# Nanobody swaps against a Butyricicoccus FeoA-like protein

A single proline sits where a loop runs into a helix, amid several glutamates and small nonpolar side chains. This site belongs to the ferrous iron transporter FeoA-like domain-containing protein from Butyricicoccus, and the binder is a nanobody (VHH). All structures and binding effects here are predicted by computation, not measured in a laboratory.

Target sequence: MTCCKSSLSQMPAGQQAVIGRIEVPETLAERLTALGILEGTTVKCLGAGPLGDPVAYEVRRTVIALRRADCMGIEVC

Starting nanobody: QVQLQESGGGLVQAGESLRLSCAASGGSSSPHASGWFRQAPGKEREFVASILTKTGIIYAMDFVKGRFTISRDNSKNTLYLQMNSLKPEDTAVYYCAAVFATRRSGRVRLYAYWGQGTQVTVSS

This is the structural model for those sequences.
Amino acid sequence: MTCCKSSLSQMPAGQQAVIGRIEVPETLAERLTALGILEGTTVKCLGAGPLGDPVAYEVRRTVIALRRADCMGIEVC
Amino acid sequence: QVQLQESGGGLVQAGESLRLSCAASGGSSSPHASGWFRQAPGKEREFVASILTKTGIIYAMDFVKGRFTISRDNSKNTLYLQMNSLKPEDTAVYYCAAVFATRRSGRVRLYAYWGQGTQVTVSS
């Protein structure tokens, strides 16, 4: 099955997807690696805060907040 | 090219222990991080635990805290998972992963090499 190429920044609230290719700023790469968030990780978009940014994502029972700009470097399927 | 080989899997009774090993070869650099994942039949691959190579910082999922311990012997380039108090729901193929980082213009591309997996079966 060929993985569709879209980004985490395009996920509507309530949807799940599987993380594919990751290419992000260094500090985010360190956070993702430390949390075991790699290609193959399931993520659910919980929606943006009152100002529209950052966006909250649920991974494995933990919630992380990511800025939309950072989400553009994280592919989902 | 990095090659990862898991070992130590097998069939055990609930409550028993296993120690998984993952030997890495073929690479010229240390990985940024290493980790264990598992996949039961019909389920998605799930993260178990990881360890950062440089700092030794560990992250492990709540479902294994107190039972599983990840460690790494940097001199042998070998990753371990000590699995105690095993339960039938721990039955899965266990995979090790080595995560590498490449840098270009302030951005980091993360990618992983995966082992072939070792079967762990826990009977009641």

Numbering is sequential along each chain, with no antibody scheme. Each round makes swaps in the baseline, the best binder so far.

At the start, binder V108 and L110 in CDR3 form backbone-to-backbone hydrogen bonds with target V24 and I22, while R107 bonds to the backbone of target E23. Framework residues F37 and F47 rest against target L38 and G36.

## 1. Position 59

The binder bearing Y to L at position 59 is predicted to underperform the baseline. This CDR2 tyrosine only grazes target A34, and leucine only grazes target L35, G36 and R60. Binder A112 and W114 gain contacts at target E39 and G40, but F37 loses target L38. That shift may matter more than the side chain itself. The swap is dropped.

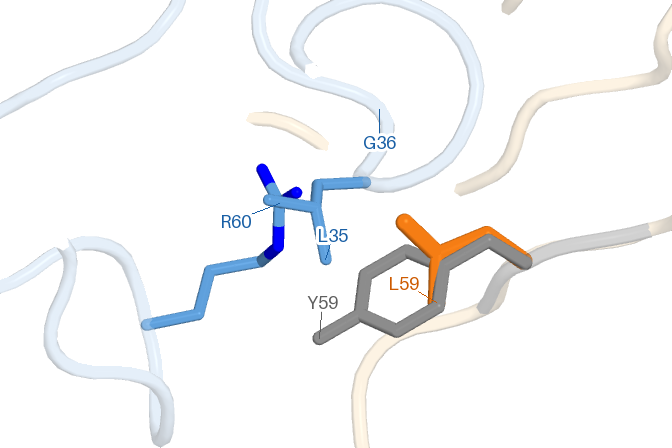
Y to L at position 59 near target L35, G36 and R60, with the old binder overlaid on the new pose, the old side chain gray, the new one orange and target residues blue. Here and below, any dashes link polar atoms that lie close in one sampled model; a bond that most other predictions lack is treated as absent in the text.

## 2. Positions 33 and 112

A to S at position 33 with A to L at position 112 leaves a much stronger predicted binder. Neither alanine makes steady contact. In CDR1, serine now hydrogen-bonds to target T33, and in CDR3, leucine lies against target L38 and E39. Binder F47 also gains target L35, V99 gains target T33, and S50 bonds to the backbone of target A34.

A small hydroxyl suits a threonine partner, and leucine suits a nonpolar neighbor, but their contributions cannot be separated. Both enter the baseline.

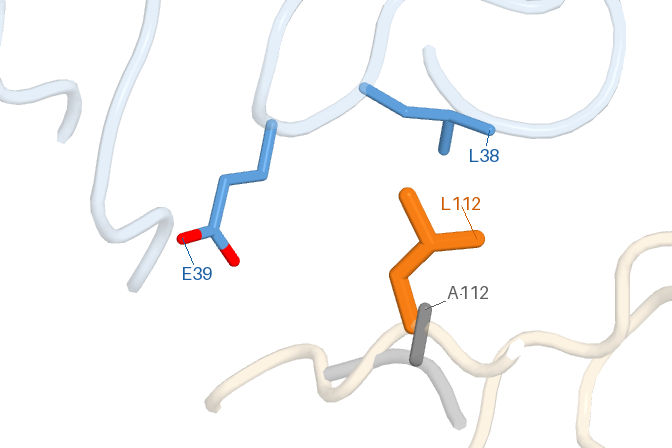
A to L at position 112, beside target L38 and E39.

## 3. Position 109

Against the target, R to E at position 109 makes for a far worse binder in the prediction. The CDR3 arginine lies along target R21 and E23, despite sharing the charge of R21. Glutamate forms a salt bridge with R21 but puts a negative charge near E23. That repulsion, or the loss of arginine's long packing surface, may outweigh the bridge. Arginine stays.

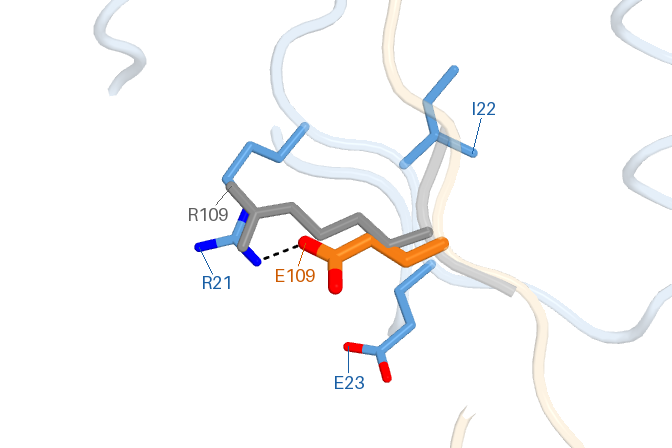
R to E at position 109, with target R21, I22 and E23.

## 4. Positions 50 and 52

The binder bearing S to H at position 50 and L to E at position 52 is predicted to fall far below the baseline. In CDR2, S50 bonds to the backbone of target A34, and L52 brushes target E30 and T33. The variant has no reliable modelled placement. Histidine may crowd the helix, or glutamate may repel E30. Neither is kept.

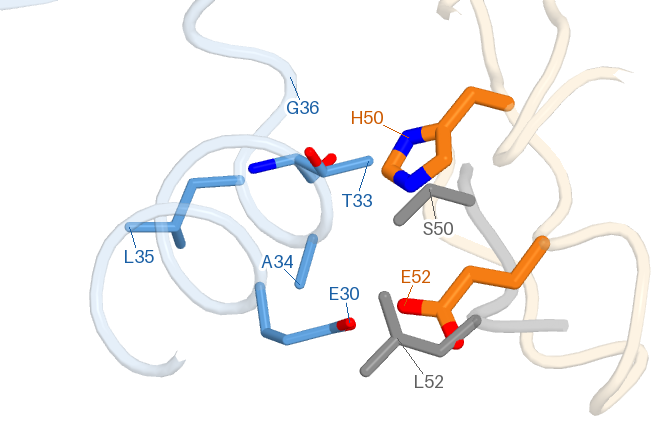
S to H at position 50 and L to E at position 52, near target E30, T33 and A34.

## 5. Positions 32 and 59

H to Q at position 32 with Y to M at position 59 leaves a much weaker predicted binder. In the baseline, CDR1's H32 leans on target E30, and Y59 covers target A34 and L35. Both rings give way to flexible chains, and the variant's position is too uncertain to assign contacts or blame. Both swaps are discarded.

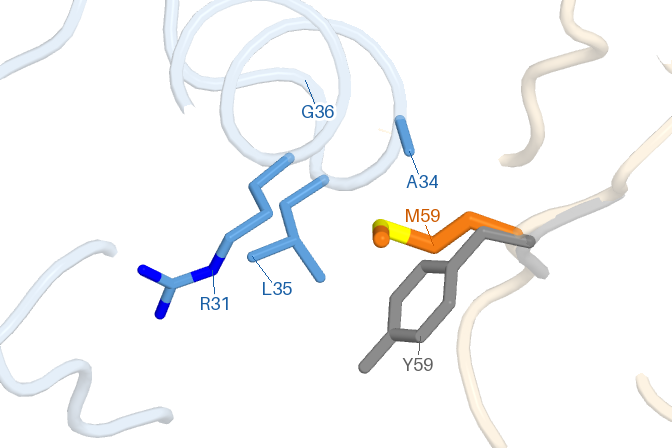
Y to M at position 59, overlaid on the earlier pose near target A34, L35 and G36.

## 6. Position 108

V to L at position 108 makes for a better predicted binder. Leucine retains valine's backbone bond with target V24 and its contact with target E26, and it also reaches target A29. The longer nonpolar side chain plausibly fits the start of the helix better. L108 joins the baseline.

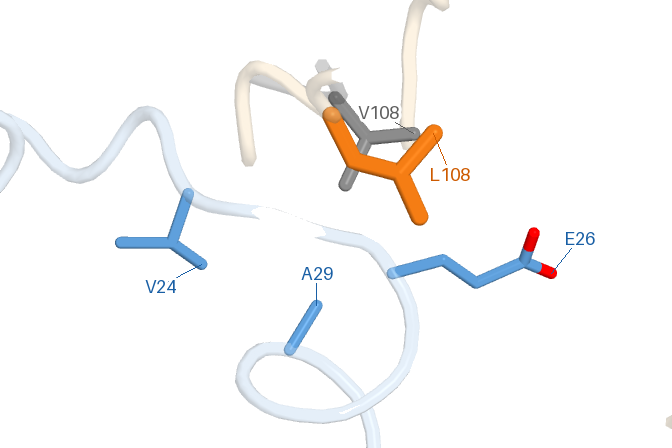
V to L at position 108, with target V24, E26 and A29.

## 7. Positions 107 and 108

The binder bearing R to A at position 107 and L to I at position 108 is predicted to underperform the baseline badly. Binder R107 spans target E23, V24 and P25, while L108 meets target V24, E26 and A29. No trustworthy arrangement emerges for the variant. Alanine removes packing surface and isoleucine branches close to the backbone, so either could unsettle this stretch. The baseline stands.

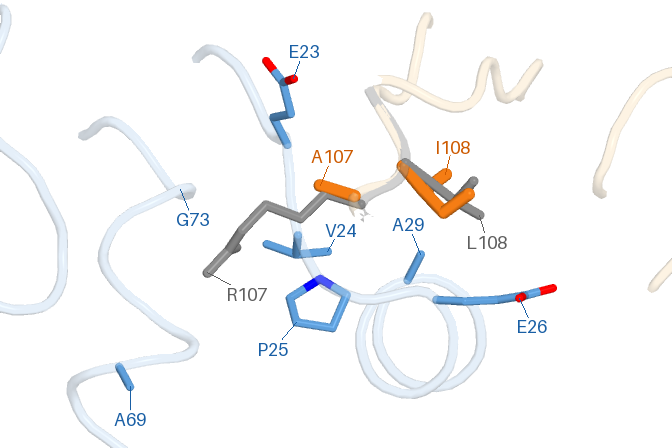
R to A at position 107 and L to I at position 108, along target E23 to E26 and A29.

## 8. Positions 59 and 107

Y to G at position 59 with R to K at position 107 leaves a binder predicted to be about equally good. Glycine gives up tyrosine's packing and merely skims target A34. Lysine still covers target E23, V24 and P25, without arginine's hydrogen bond.

Binder S33 loses its bond to target T33, F47 loses target R60, and S50 moves its bond from the backbone of target A34 to that of T33. These losses appear tolerable, but neither swap is adopted.

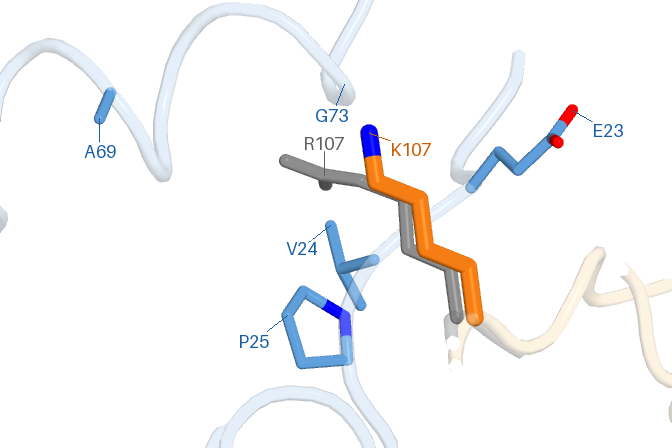
R to K at position 107, beside target E23, V24 and P25.

## 9. Positions 107 and 108

R to N at position 107 with L to G at position 108 makes for a far worse predicted binder. The original pair grips target E23 through E26 and A29, whereas the variant cannot be placed with confidence. Glycine removes the leucine side chain and may loosen the backbone that pairs with target V24, though this round cannot single it out. Both are dropped.

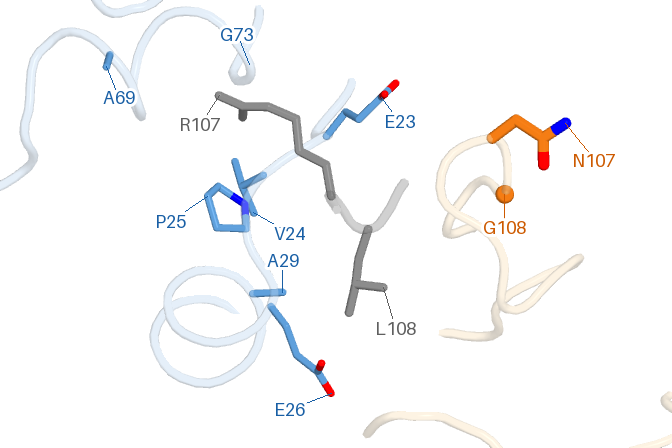
R to N at position 107 and L to G at position 108, overlaid on the earlier pose along target E23 to E26 and A29.

## 10. Position 59

The binder bearing Y to F at position 59 is predicted to perform much like the baseline. The ring keeps target A34 but no longer packs against target L35, and binder F47 loses target R60. The tyrosine hydroxyl seems to add little. Y59 remains.

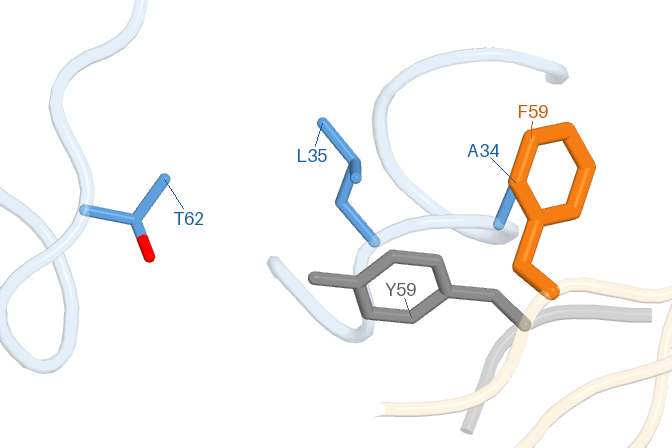
Y to F at position 59, near target A34, L35 and T62.

## 11. Positions 52 and 107

L to M at position 52 with R to Q at position 107 leaves a weaker predicted binder. Methionine keeps leucine's contact with target E30, and glutamine keeps the packing on target E23 through P25 but not the hydrogen bond. Binder S33, F47 and S50 lose their links to target T33, R60 and the A34 backbone. Round 8 tolerates similar losses, so they do not fully explain the decline. Neither swap carries forward.

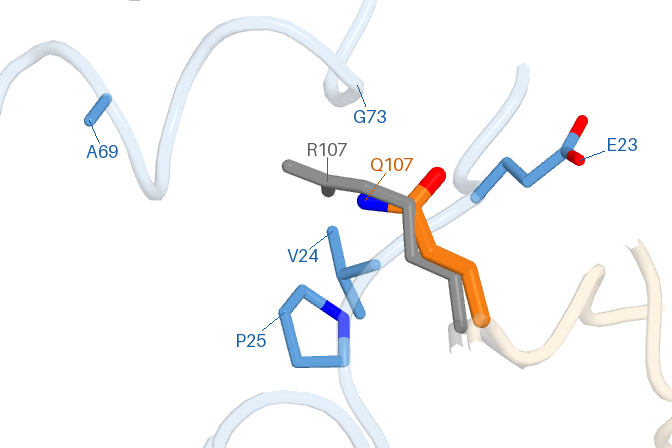
R to Q at position 107, with target E23, V24 and P25.

## 12. Position 33

S to E at position 33 makes for a much worse predicted binder. Serine hydrogen-bonds to target T33, while the glutamate variant has no dependable modelled fit. A longer, charged side chain probably cannot be accommodated so close to target T33 and L38. Serine stays.

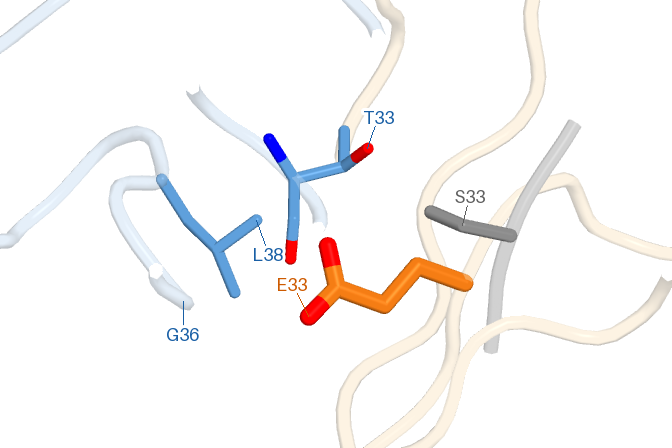
S to E at position 33, near target T33, G36 and L38.

## 13. Position 107

The binder bearing R to N at position 107 is predicted to roughly match the baseline. Asparagine loses the bond to the backbone of target E23 but still lies against E23, V24 and P25. Neither that bond nor the positive charge seems essential, which points to G108, alone or in combination, as the problem in round 9. The baseline keeps R107.

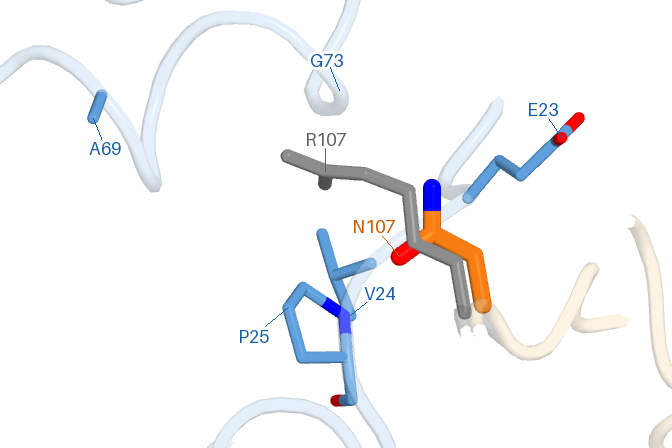
R to N at position 107, beside target E23, V24 and P25.

## 14. Positions 103 and 109

R to G at position 103 with R to V at position 109 leaves a far weaker predicted binder. Glycine forfeits a CDR3 salt bridge to target E26, while valine preserves packing on target R21 and E23. Binder R104 loses target E23, R107 loses target P25, and S50 gains a bond to the backbone of target T33. Removing two positive charges near these glutamates is a plausible cause, but neither swap is isolated. Both are rejected.

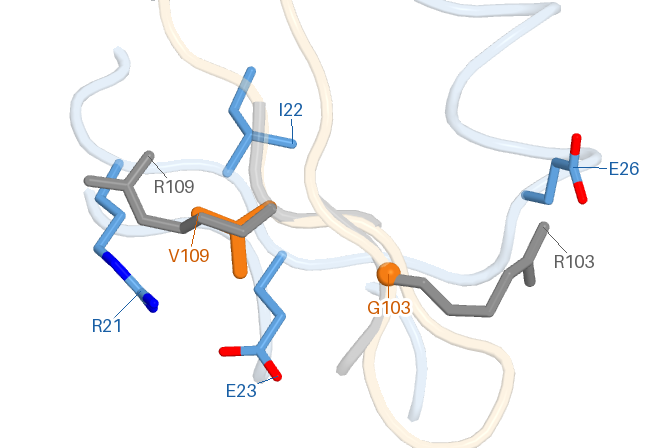
R to G at position 103 and R to V at position 109, with target R21, E23 and E26.

## 15. Positions 58 and 105

I to T at position 58 with S to G at position 105 makes for a better predicted binder. Neither position, in CDR2 and CDR3 respectively, touches the target steadily before or after, and binder L108 actually loses target A29. The contacts do not explain the gain, which might come from altered loop shape. Both swaps enter the baseline.

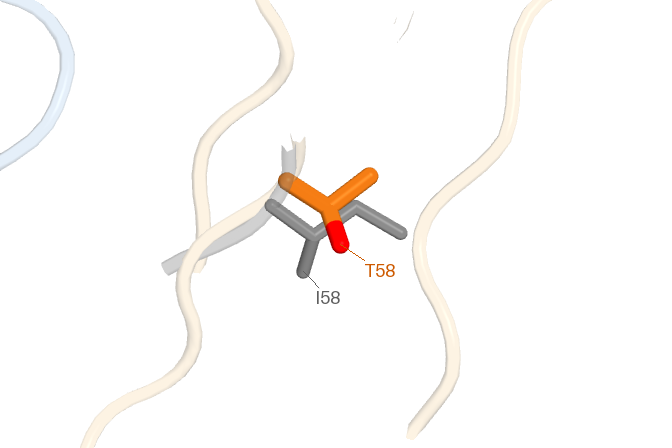
I to T at position 58, with no target residue close enough to draw.

## 16. Positions 59 and 106

The binder bearing Y to F at position 59 and G to L at position 106 is predicted to perform about as well as the baseline. Either ring rests on target L35. In CDR3, leucine only brushes target P25 and E26, as glycine does, so its bulk seems to find no use. Neither is kept.

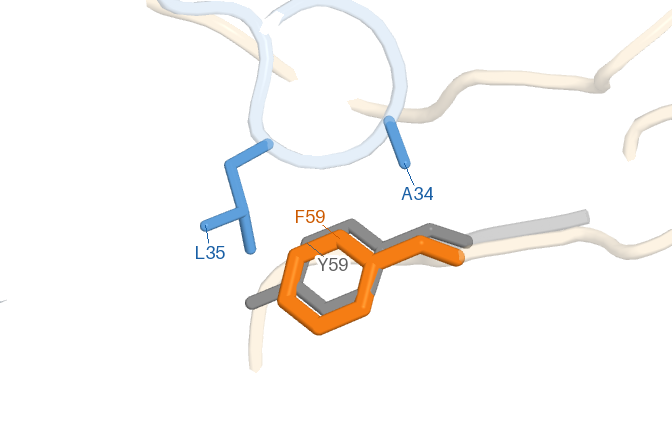
Y to F at position 59, beside target A34 and L35.

## 17. Position 99

V to I at position 99 leaves the binder about equally good in the prediction. Both CDR3 side chains sit against target T33 and L38, although binder H32 loses target A29. The extra carbon appears to fit without adding anything. Valine stays.

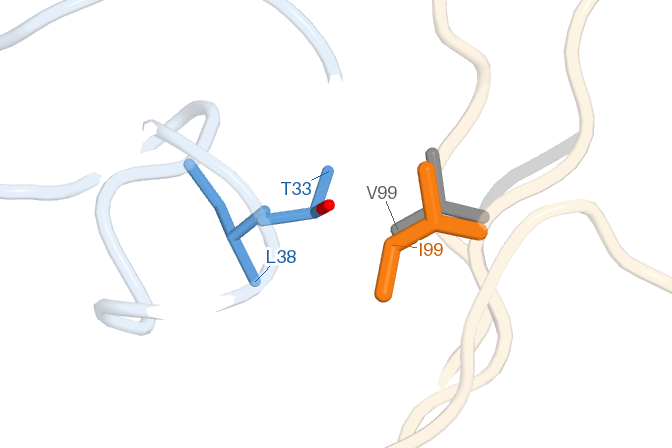
V to I at position 99, with target T33 and L38.

## What the target favors

The best design is the baseline from round 15, carrying S33, T58, G105, L108 and L112. It is predicted to bind far better than the starting nanobody, with a confidently modelled interface.

Final nanobody: QVQLQESGGGLVQAGESLRLSCAASGGSSSPHSSGWFRQAPGKEREFVASILTKTGITYAMDFVKGRFTISRDNSKNTLYLQMNSLKPEDTAVYYCAAVFATRRGGRLRLYLYWGQGTQVTVSS

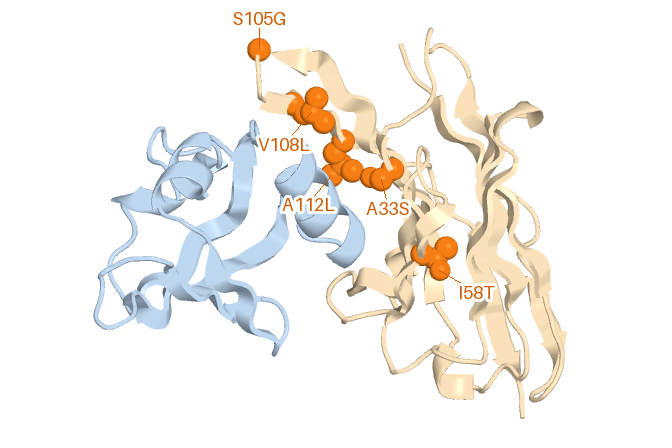
The final complex, with the target pale blue, the binder pale orange and side chains that differ from the start as orange spheres.

The predictions favor a CDR3 that pairs its backbone with target I22 and V24 through binder positions 110 and 108, with leucine at both. Around target L35 and L38, they favor nonpolar packing from binder F37, F47, L112 and V or I at 99. Small hydroxyl side chains at binder positions 33 and 50 suit target T33 and A34, while H32 and L52 lie against target E30.

Near target E23 and E26, the predictions favor keeping binder R103 and R109. Position 107 is more forgiving, provided it still covers target E23 through P25. Position 59 accepts Y or F, and T58 and G105 are favored as a pair despite making no steady contact.

The clearest predicted liabilities are glutamate at binder position 33 or 109, followed by leucine at 59 in the starting design. Changing binder 50 with 52, 32 with 59, 103 with 109, or 107 with 108 also fares very poorly in the combinations tried, although the blame within each pair remains uncertain.